The target is an ACT domain-containing protein from an Acidobacteriota bacterium: MAIMKQITVFLENVPGRLATLCNTLEERGVNLQAMTTSETSEYGVVRMIVDDVDAATEALKQVELPFSIVDVLGVEFPDKPGALGKVTLQLANAGVNVDYAYITVASDSGNALGVFKVADPPKAEAILLSASSEDQ

The starting design is a 66-residue minibinder: MTKEEIIDEIAEIASMEPGETVDQEYLKKLMRKLSDEDLKELLEIAEEYIQTEAIYKPLHEFMKRN

The predicted pose of the binder on its target:
């Protein structure tokens, strides 16, 4: 479990823009570890976790794409029924609202990796760590 | 307000959202490409919403037309 840096990128909602972004990152040796998109009629928001944030942001500057860096909570959990529900229930019981989330596979362990946008990532992490130490 | 004063104010507002990090010099570089009229409109948007995302969408659109 860790506080991670998400890159939020704003793209035109036209065919090929996401593919171009991915190719730009690939050409600079950046690995996309997780990604989600949301779209309106005119633009898309791409949220991504990468292995090398500095290299990714340099690539984005070179193609003049606007971006920000967002603190998010990363949670690994078993890829089994009920595991995600337990995490979300612990957050709900502590009054922590989740603005959005996305799930991928943690490449080293094969567990699920949940990425959670919350108002106070350090507080949410502390809550989950406390609950984890009591669980068996 | 001068053009640079408007740009400085927008960049400061964009950096106010907790948990978000903005490269202010990069943002200012992008904003320097805009017309004075677009910068004034962007400042009004920034002051109303005080959200990093609310600034970047219109910034991207204004860049395309300049």
């Amino acid at each position: 479990m860790a506080i991670m840096k998400q890159i939020t990128v704003f793209l035109e909602n036209v065919p090929g823009r996401l593919a171009t972004l991915c190719n730009t990152l690939e050409e600079r040796g950046v690995n996309l570890q997780a990604m989600t998109t949301s779209e309106t009629s005119e633009y898309g928001v791409v949220r991504m976790i990468v292995d090398d944030v500095d290299a990714a942001t340099e690539a984005l500057k070179q193609v003049e794409l606007p971006f920000s860096i967002v603190d998010v909570l990363g949670v690994e959990f078993p890829d089994k029924p009920g595991a995600l529900g337990k995490v979300t229930l612990q957050l709900a019981n502590a009054g922590v609202n989740v603005d959005y989330a996305y799930i991928t596979v943690a490449s080293d362990s094969g567990n699920a990796l949940g990425v959670f946008k919350v108002a106070d990532p350090p507080k949410a992490e502390a809550i989950l760590l406390s609950a984890s130490s009591e669980d068996q | 307000m001068t053009k640079e004063e408007i740009i400085d104010e927008i960049a400061e507002i964009a950096s106010m959202e907790p948990g978000e990090t903005v490269d202010q010099e990069y943002l200012k570089k992008l904003m320097r490409k805009l017309s004075d009229e677009d910068l004034k409109e962007l400042l009004e948007i920034a002051e109303e919403y005080i959200q990093t995302e609310a600034i970047y969408k219109p910034l991207h659109e204004f860049m395309k037309r300049n």

The site on the target includes a strand running from Ser68 to Asp71, a nonpolar patch around Phe10, Pro66 and Phe67, and nearby loops carrying Glu12, Glu42 and Tyr43. A binder loop pairs with the strand through backbone hydrogen bonds, while the binder's second and fourth helices lie against the patch and its surroundings. All structures and outcomes here are computed predictions, untested by experiment.

Q: The first trial makes the binder mutation Lys57→Trp, in the fourth helix. How does it compare with the start?

A: The calculation has no preference, so the starting design stays. Lys57 rests against target Tyr43, and tryptophan also reaches target Leu11, Glu12 and Glu42. Touching more of the target does not by itself improve a design.

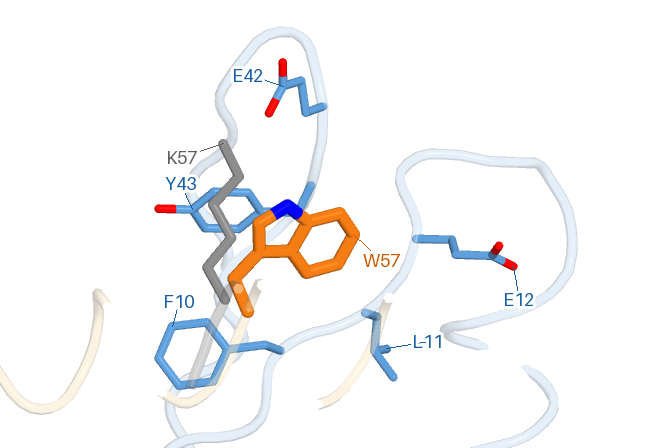
Lys57→Trp, with the old side chain gray, the new one orange, and target residues including Leu11, Glu12, Glu42 and Tyr43 blue. Throughout, dashed lines are the polar contacts of just the one model drawn; the discussion ignores those that don't recur across predictions.

Q: What happens with Val22→Ala and Asp23→Glu, both in the binder's loop?

A: The pair is disfavored by the calculation. Val22 has no lasting contact with the target, while Asp23 forms a salt bridge with target Lys61. The variant cannot be placed reliably, so its contacts are unknown. The longer acid may fit poorly, or the loop may miss the valine's support.

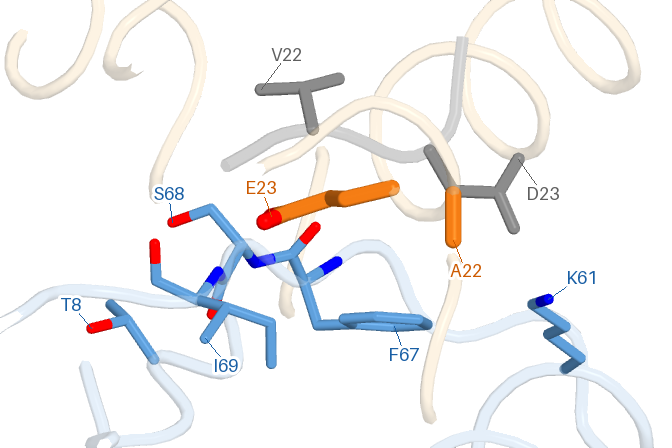
Asp23→Glu and Val22→Ala, overlaid on the earlier pose, with target Lys61, Phe67, Ser68 and Ile69.

Q: How does Tyr26→Phe, in the second helix, fare?

A: It is neither favored nor disfavored, and tyrosine stays. Both rings lie against target Lys61, Glu64, Leu65 and Phe67, but phenylalanine loses the hydrogen bond to the Leu65 backbone. This suggests that the hydroxyl is dispensable.

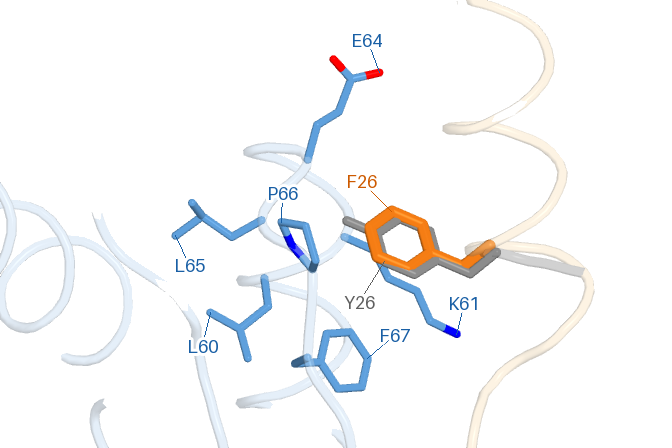
Tyr26→Phe beside target Lys61, Glu64, Leu65 and Phe67.

Q: What comes of combining Glu20→Phe in the loop with Tyr56→Arg and Lys57→Ile in the fourth helix?

A: The calculation disfavors the set. Originally, Glu20 hydrogen-bonds to target Ser68, Tyr56 covers the nonpolar patch, and Lys57 meets target Tyr43. No dependable complex emerges afterward. Putting a charged arginine on that patch is a plausible cause, though the trial does not isolate it.

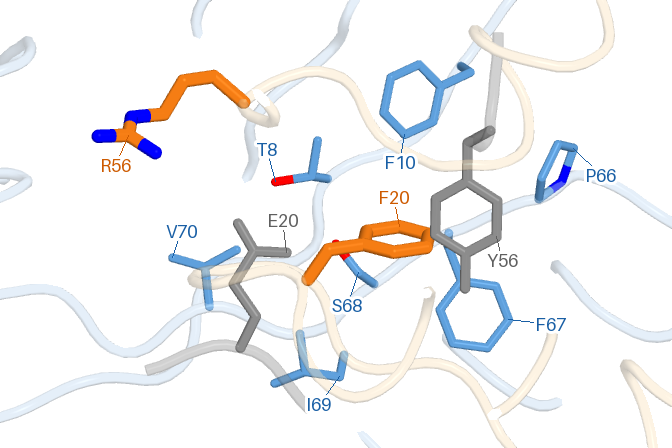
Tyr56→Arg and Glu20→Phe, overlaid on the earlier pose, with target Phe10, Pro66, Phe67 and Val70.

Q: What does Leu30→Tyr do in the second helix?

A: This mutation is disfavored by the calculation. Leucine sits against target Pro66, and with tyrosine the binder's position becomes uncertain. The larger, more polar ring may not fit that space.

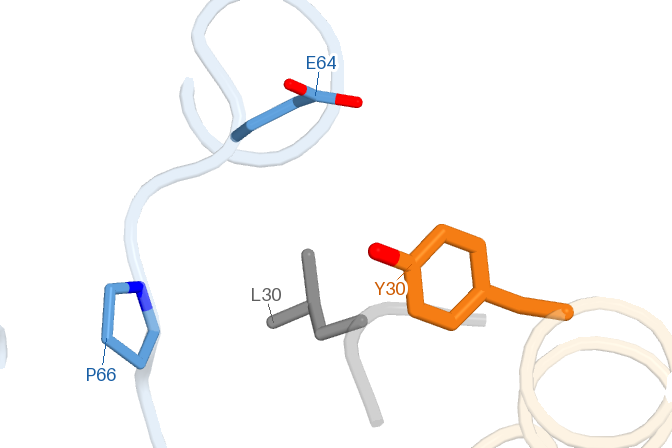
Leu30→Tyr, overlaid on the earlier pose, with target Glu64 and Pro66.

Q: How about Lys33→Ser in the second helix with Thr52→Val in the fourth?

A: The result is about even, and neither is kept. Serine gives up the salt bridge to target Glu64, while binder position 52 only grazes target Ser68 with either side chain. That bridge appears to be expendable, at least in this pairing.

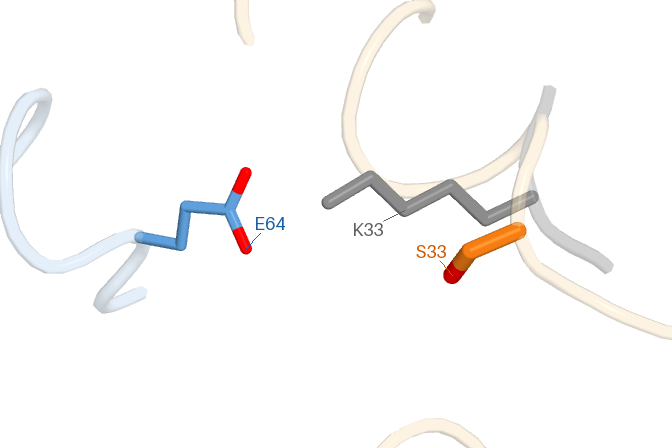
Lys33→Ser beside target Glu64.

Q: What follows from Asp23→Thr, Tyr26→Trp and Lys33→Tyr together?

A: The calculation disfavors them. They remove the charges that pair with target Lys61 and Glu64 and enlarge the ring lying against those same residues. With no trustworthy placement for the variant, lost charge pairing cannot be told apart from crowding.

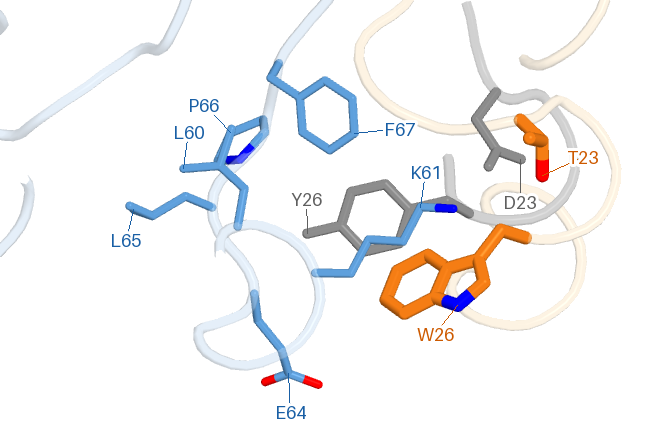
Tyr26→Trp and Asp23→Thr, overlaid on the earlier pose, with target Lys61, Glu64, Leu65 and Phe67.

Q: Where does Tyr26→Gln, paired with Glu61→Lys in the fourth helix, leave the design?

A: It is disfavored by the calculation. Binder Glu61 lies near the similarly charged target Glu42, so lysine might be expected to help, yet the variant finds no clear docking position. Losing the aromatic ring at binder position 26 may outweigh any benefit, although either mutation could be responsible.

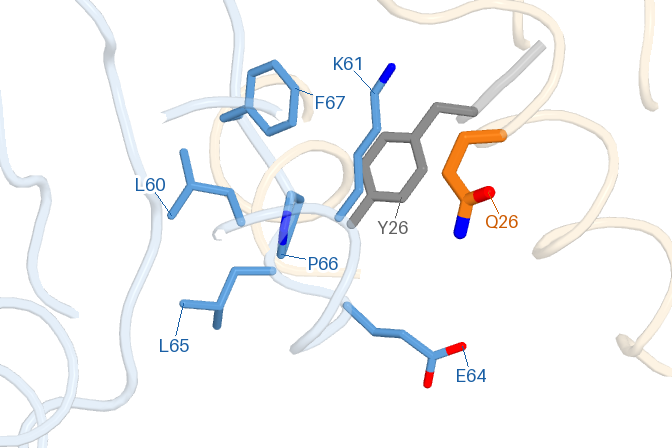
Tyr26→Gln, overlaid on the earlier pose, with target Lys61, Glu64, Leu65 and Phe67.

Q: What if Tyr26→Phe comes with Lys64→His, in the fourth helix?

A: The calculation rates this level with the start, which remains the best design so far. Phenylalanine again preserves the ring's packing, and histidine meets target Glu12 as lysine does.

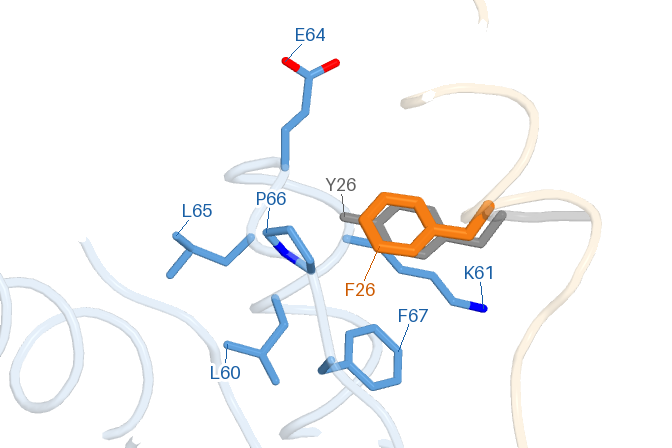
Tyr26→Phe with target Lys61, Glu64, Leu65, Pro66 and Phe67.

Q: How does Tyr56→Phe fare alone?

A: It is favored by the calculation and carried forward. The ring loses its hydrogen bond to the backbone of target Phe67, stays on target Phe10, Pro66 and Phe67, and now touches Ser68 too. Binder Lys57 also gains contact with target Phe10. A wholly nonpolar side chain seems to suit this patch, perhaps because burying a hydroxyl costs more than its bond repays.

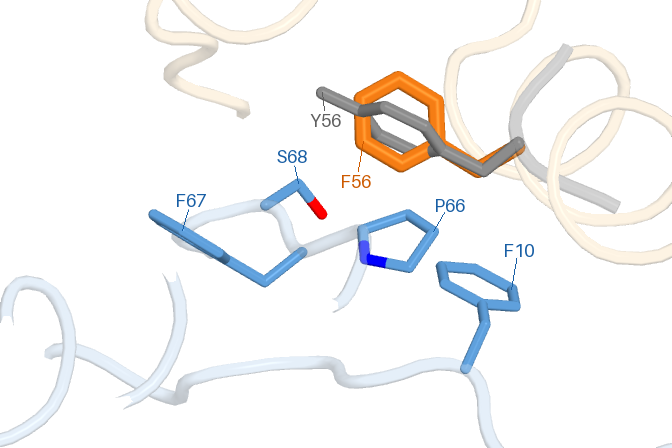
Tyr56→Phe beside target Phe10, Pro66, Phe67 and Ser68.

Q: On that design, what is the effect of Gly19→Asn and Glu20→Tyr in the loop, plus Phe56→Val?

A: The calculation favors the combination, and all three join the best design so far. Asn19 keeps the backbone pairing with target Asp71 and adds a hydrogen bond to the backbone of target Ala119. Tyr20 trades the hydrogen bond to target Ser68 for packing against it, while still touching Val70. The smaller Val56 continues to cover the nonpolar patch.

Nearby, binder His60 gains a hydrogen bond to the backbone of target Phe10, and binder Met63 reaches target Pro66. Valine may let the helix settle differently, but no single mutation can take the credit.

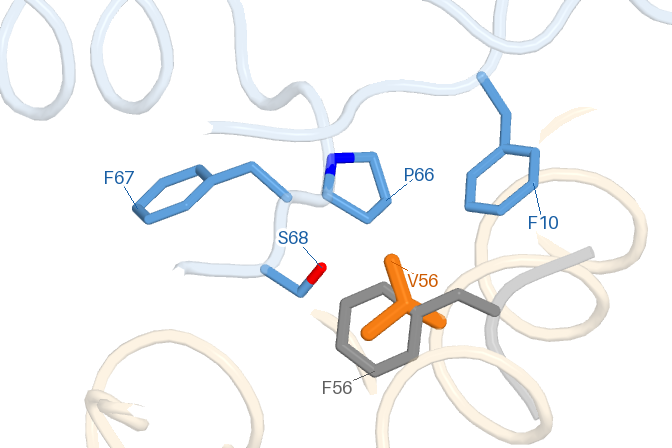
Phe56→Val beside target Phe10, Pro66, Phe67 and Ser68.

Q: What does Tyr20→Arg then do?

A: It is strongly disfavored by the calculation. Tyr20 lies across target Ser68 and Val70, whereas the arginine variant has no reliable modelled arrangement. Arginine probably covers the strand less well, and its positive charge may be unwelcome near target Lys117.

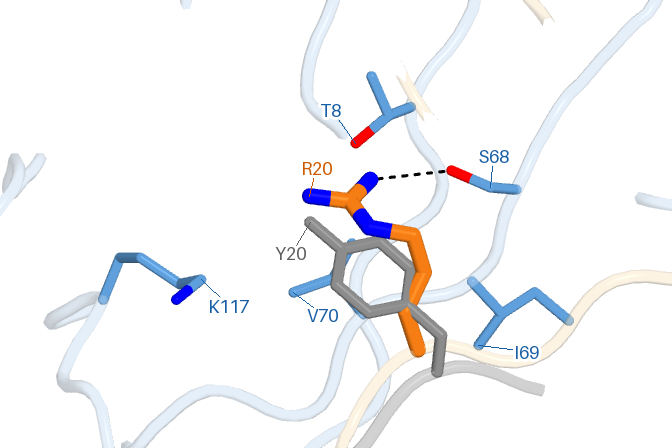
Tyr20→Arg with target Ser68, Val70 and Lys117.

Q: And Tyr20→Arg together with Tyr26→Asn and His60→Asn?

A: The calculation strongly disfavors this trial too. It removes the binder rings that meet target Val70, Phe67 and Phe10, respectively, and the new contacts cannot be determined. Since Tyr20→Arg is very costly alone, the trial says little about either asparagine.

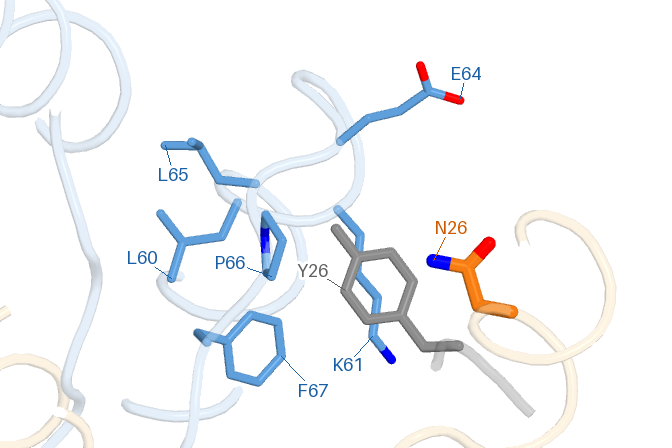
Tyr26→Asn, overlaid on the earlier pose, with target Lys61, Leu65 and Phe67.

Q: How do Glu61→Leu and Lys64→Met, late in the fourth helix, compare with the best design so far?

A: They are favored by the calculation, and both are kept. Glu61 rests against target Tyr43, which leucine only brushes, and methionine takes over lysine's contact with target Glu12. Binder Lys57 gains packing and a hydrogen bond with target Tyr43. Removing a negative charge near the target's acidic loops may help, but the mutated residues' own contacts do not explain the gain.

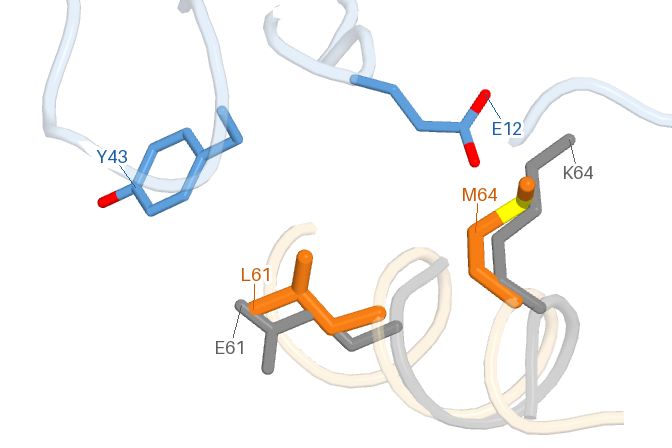
Lys64→Met and Glu61→Leu beside target Glu12 and Tyr43.

Q: What results from Lys57→Ala, Pro58→Tyr and His60→Phe in the same helix?

A: This set is favored by the calculation and carried forward. His60 touches target Phe10 and Pro66; phenylalanine loses the backbone hydrogen bond but extends onto target Leu11, Glu12 and Tyr43. Ala57 stays against target Phe10 and Tyr43 without lysine's hydrogen bond. Binder position 58 makes no consistent contact before or after, although replacing proline could steady the helix. Broader packing, a more regular helix, or both may account for the result.

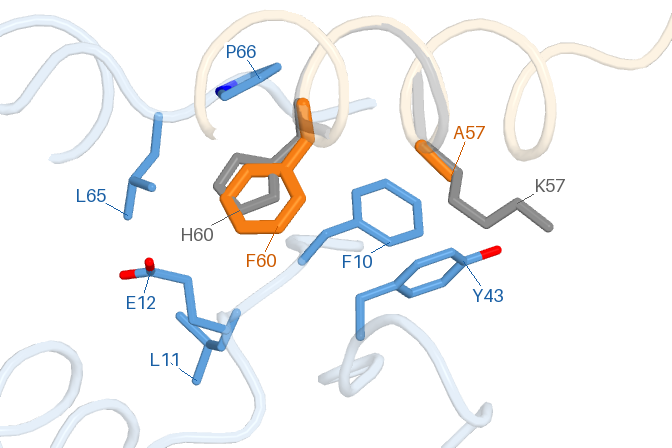
His60→Phe and Lys57→Ala beside target Phe10, Leu11, Glu12, Tyr43 and Pro66.

Q: What happens with Val22→Tyr in the loop and Leu61→Tyr in the fourth helix?

A: The calculation strongly disfavors the pair, and neither is kept. Val22 skims target Ser68, while Tyr22 finds no regular partner on the target. Leu61 by now touches target Glu42 and Tyr43, but Tyr61 keeps only Glu42. These modest contact changes do not explain so large a drop, though the added bulk might disturb the binder's own packing.

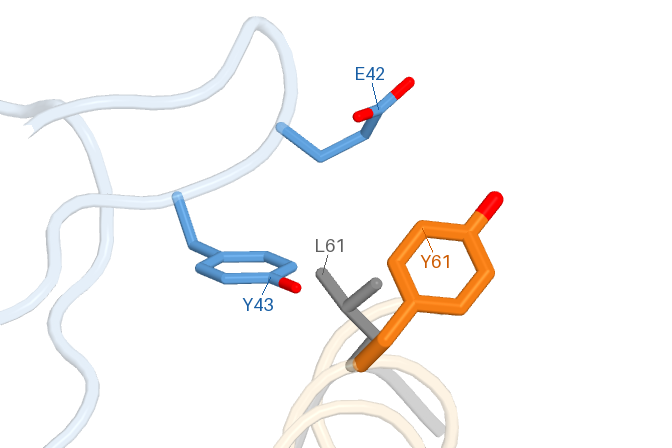
Leu61→Tyr beside target Glu42 and Tyr43.

The best design overall, strongly favored over the start and with a confidently predicted interface, carries Gly19→Asn, Glu20→Tyr, Tyr56→Val, Lys57→Ala, Pro58→Tyr, His60→Phe, Glu61→Leu and Lys64→Met: MTKEEIIDEIAEIASMEPNYTVDQEYLKKLMRKLSDEDLKELLEIAEEYIQTEAIVAYLFLFMMRN

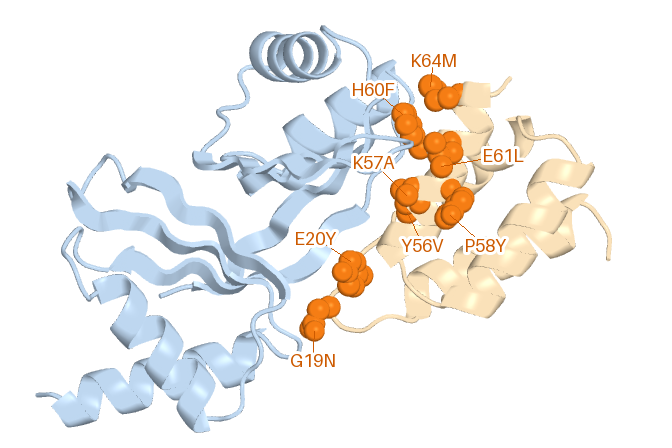
The whole final complex, with the target pale blue, the binder pale orange, and side chains that differ from the start shown as orange spheres.

Against this target, the predictions favor a binder loop paired with the strand and a largely nonpolar helix face over target Phe10, Pro66 and Phe67. In the loop, binder positions 19 and 21 supply backbone hydrogen bonds, with Asn19 also reaching target Ala119 and Tyr20 covering target Val70. On the fourth helix, binder position 56 is best nonpolar, as phenylalanine or valine. Ala57, Phe60, Leu61 and Met64 extend that face, although each is favored only as part of a group.

On the binder's second helix, the predictions support tyrosine or phenylalanine at 26 and leucine at 30. Binder Asp23, Lys33 and Glu53 retain salt bridges to target Lys61, Glu64 and Arg47, though the Lys33 bridge appears optional and Glu53 is untested.

The clearest things to avoid in the binder are arginine at 20 and tyrosine at 30. Combined mutations also cast doubt on a charge at 56, tryptophan or an amide at 26, changes at 22 and 23, and tyrosine at 61.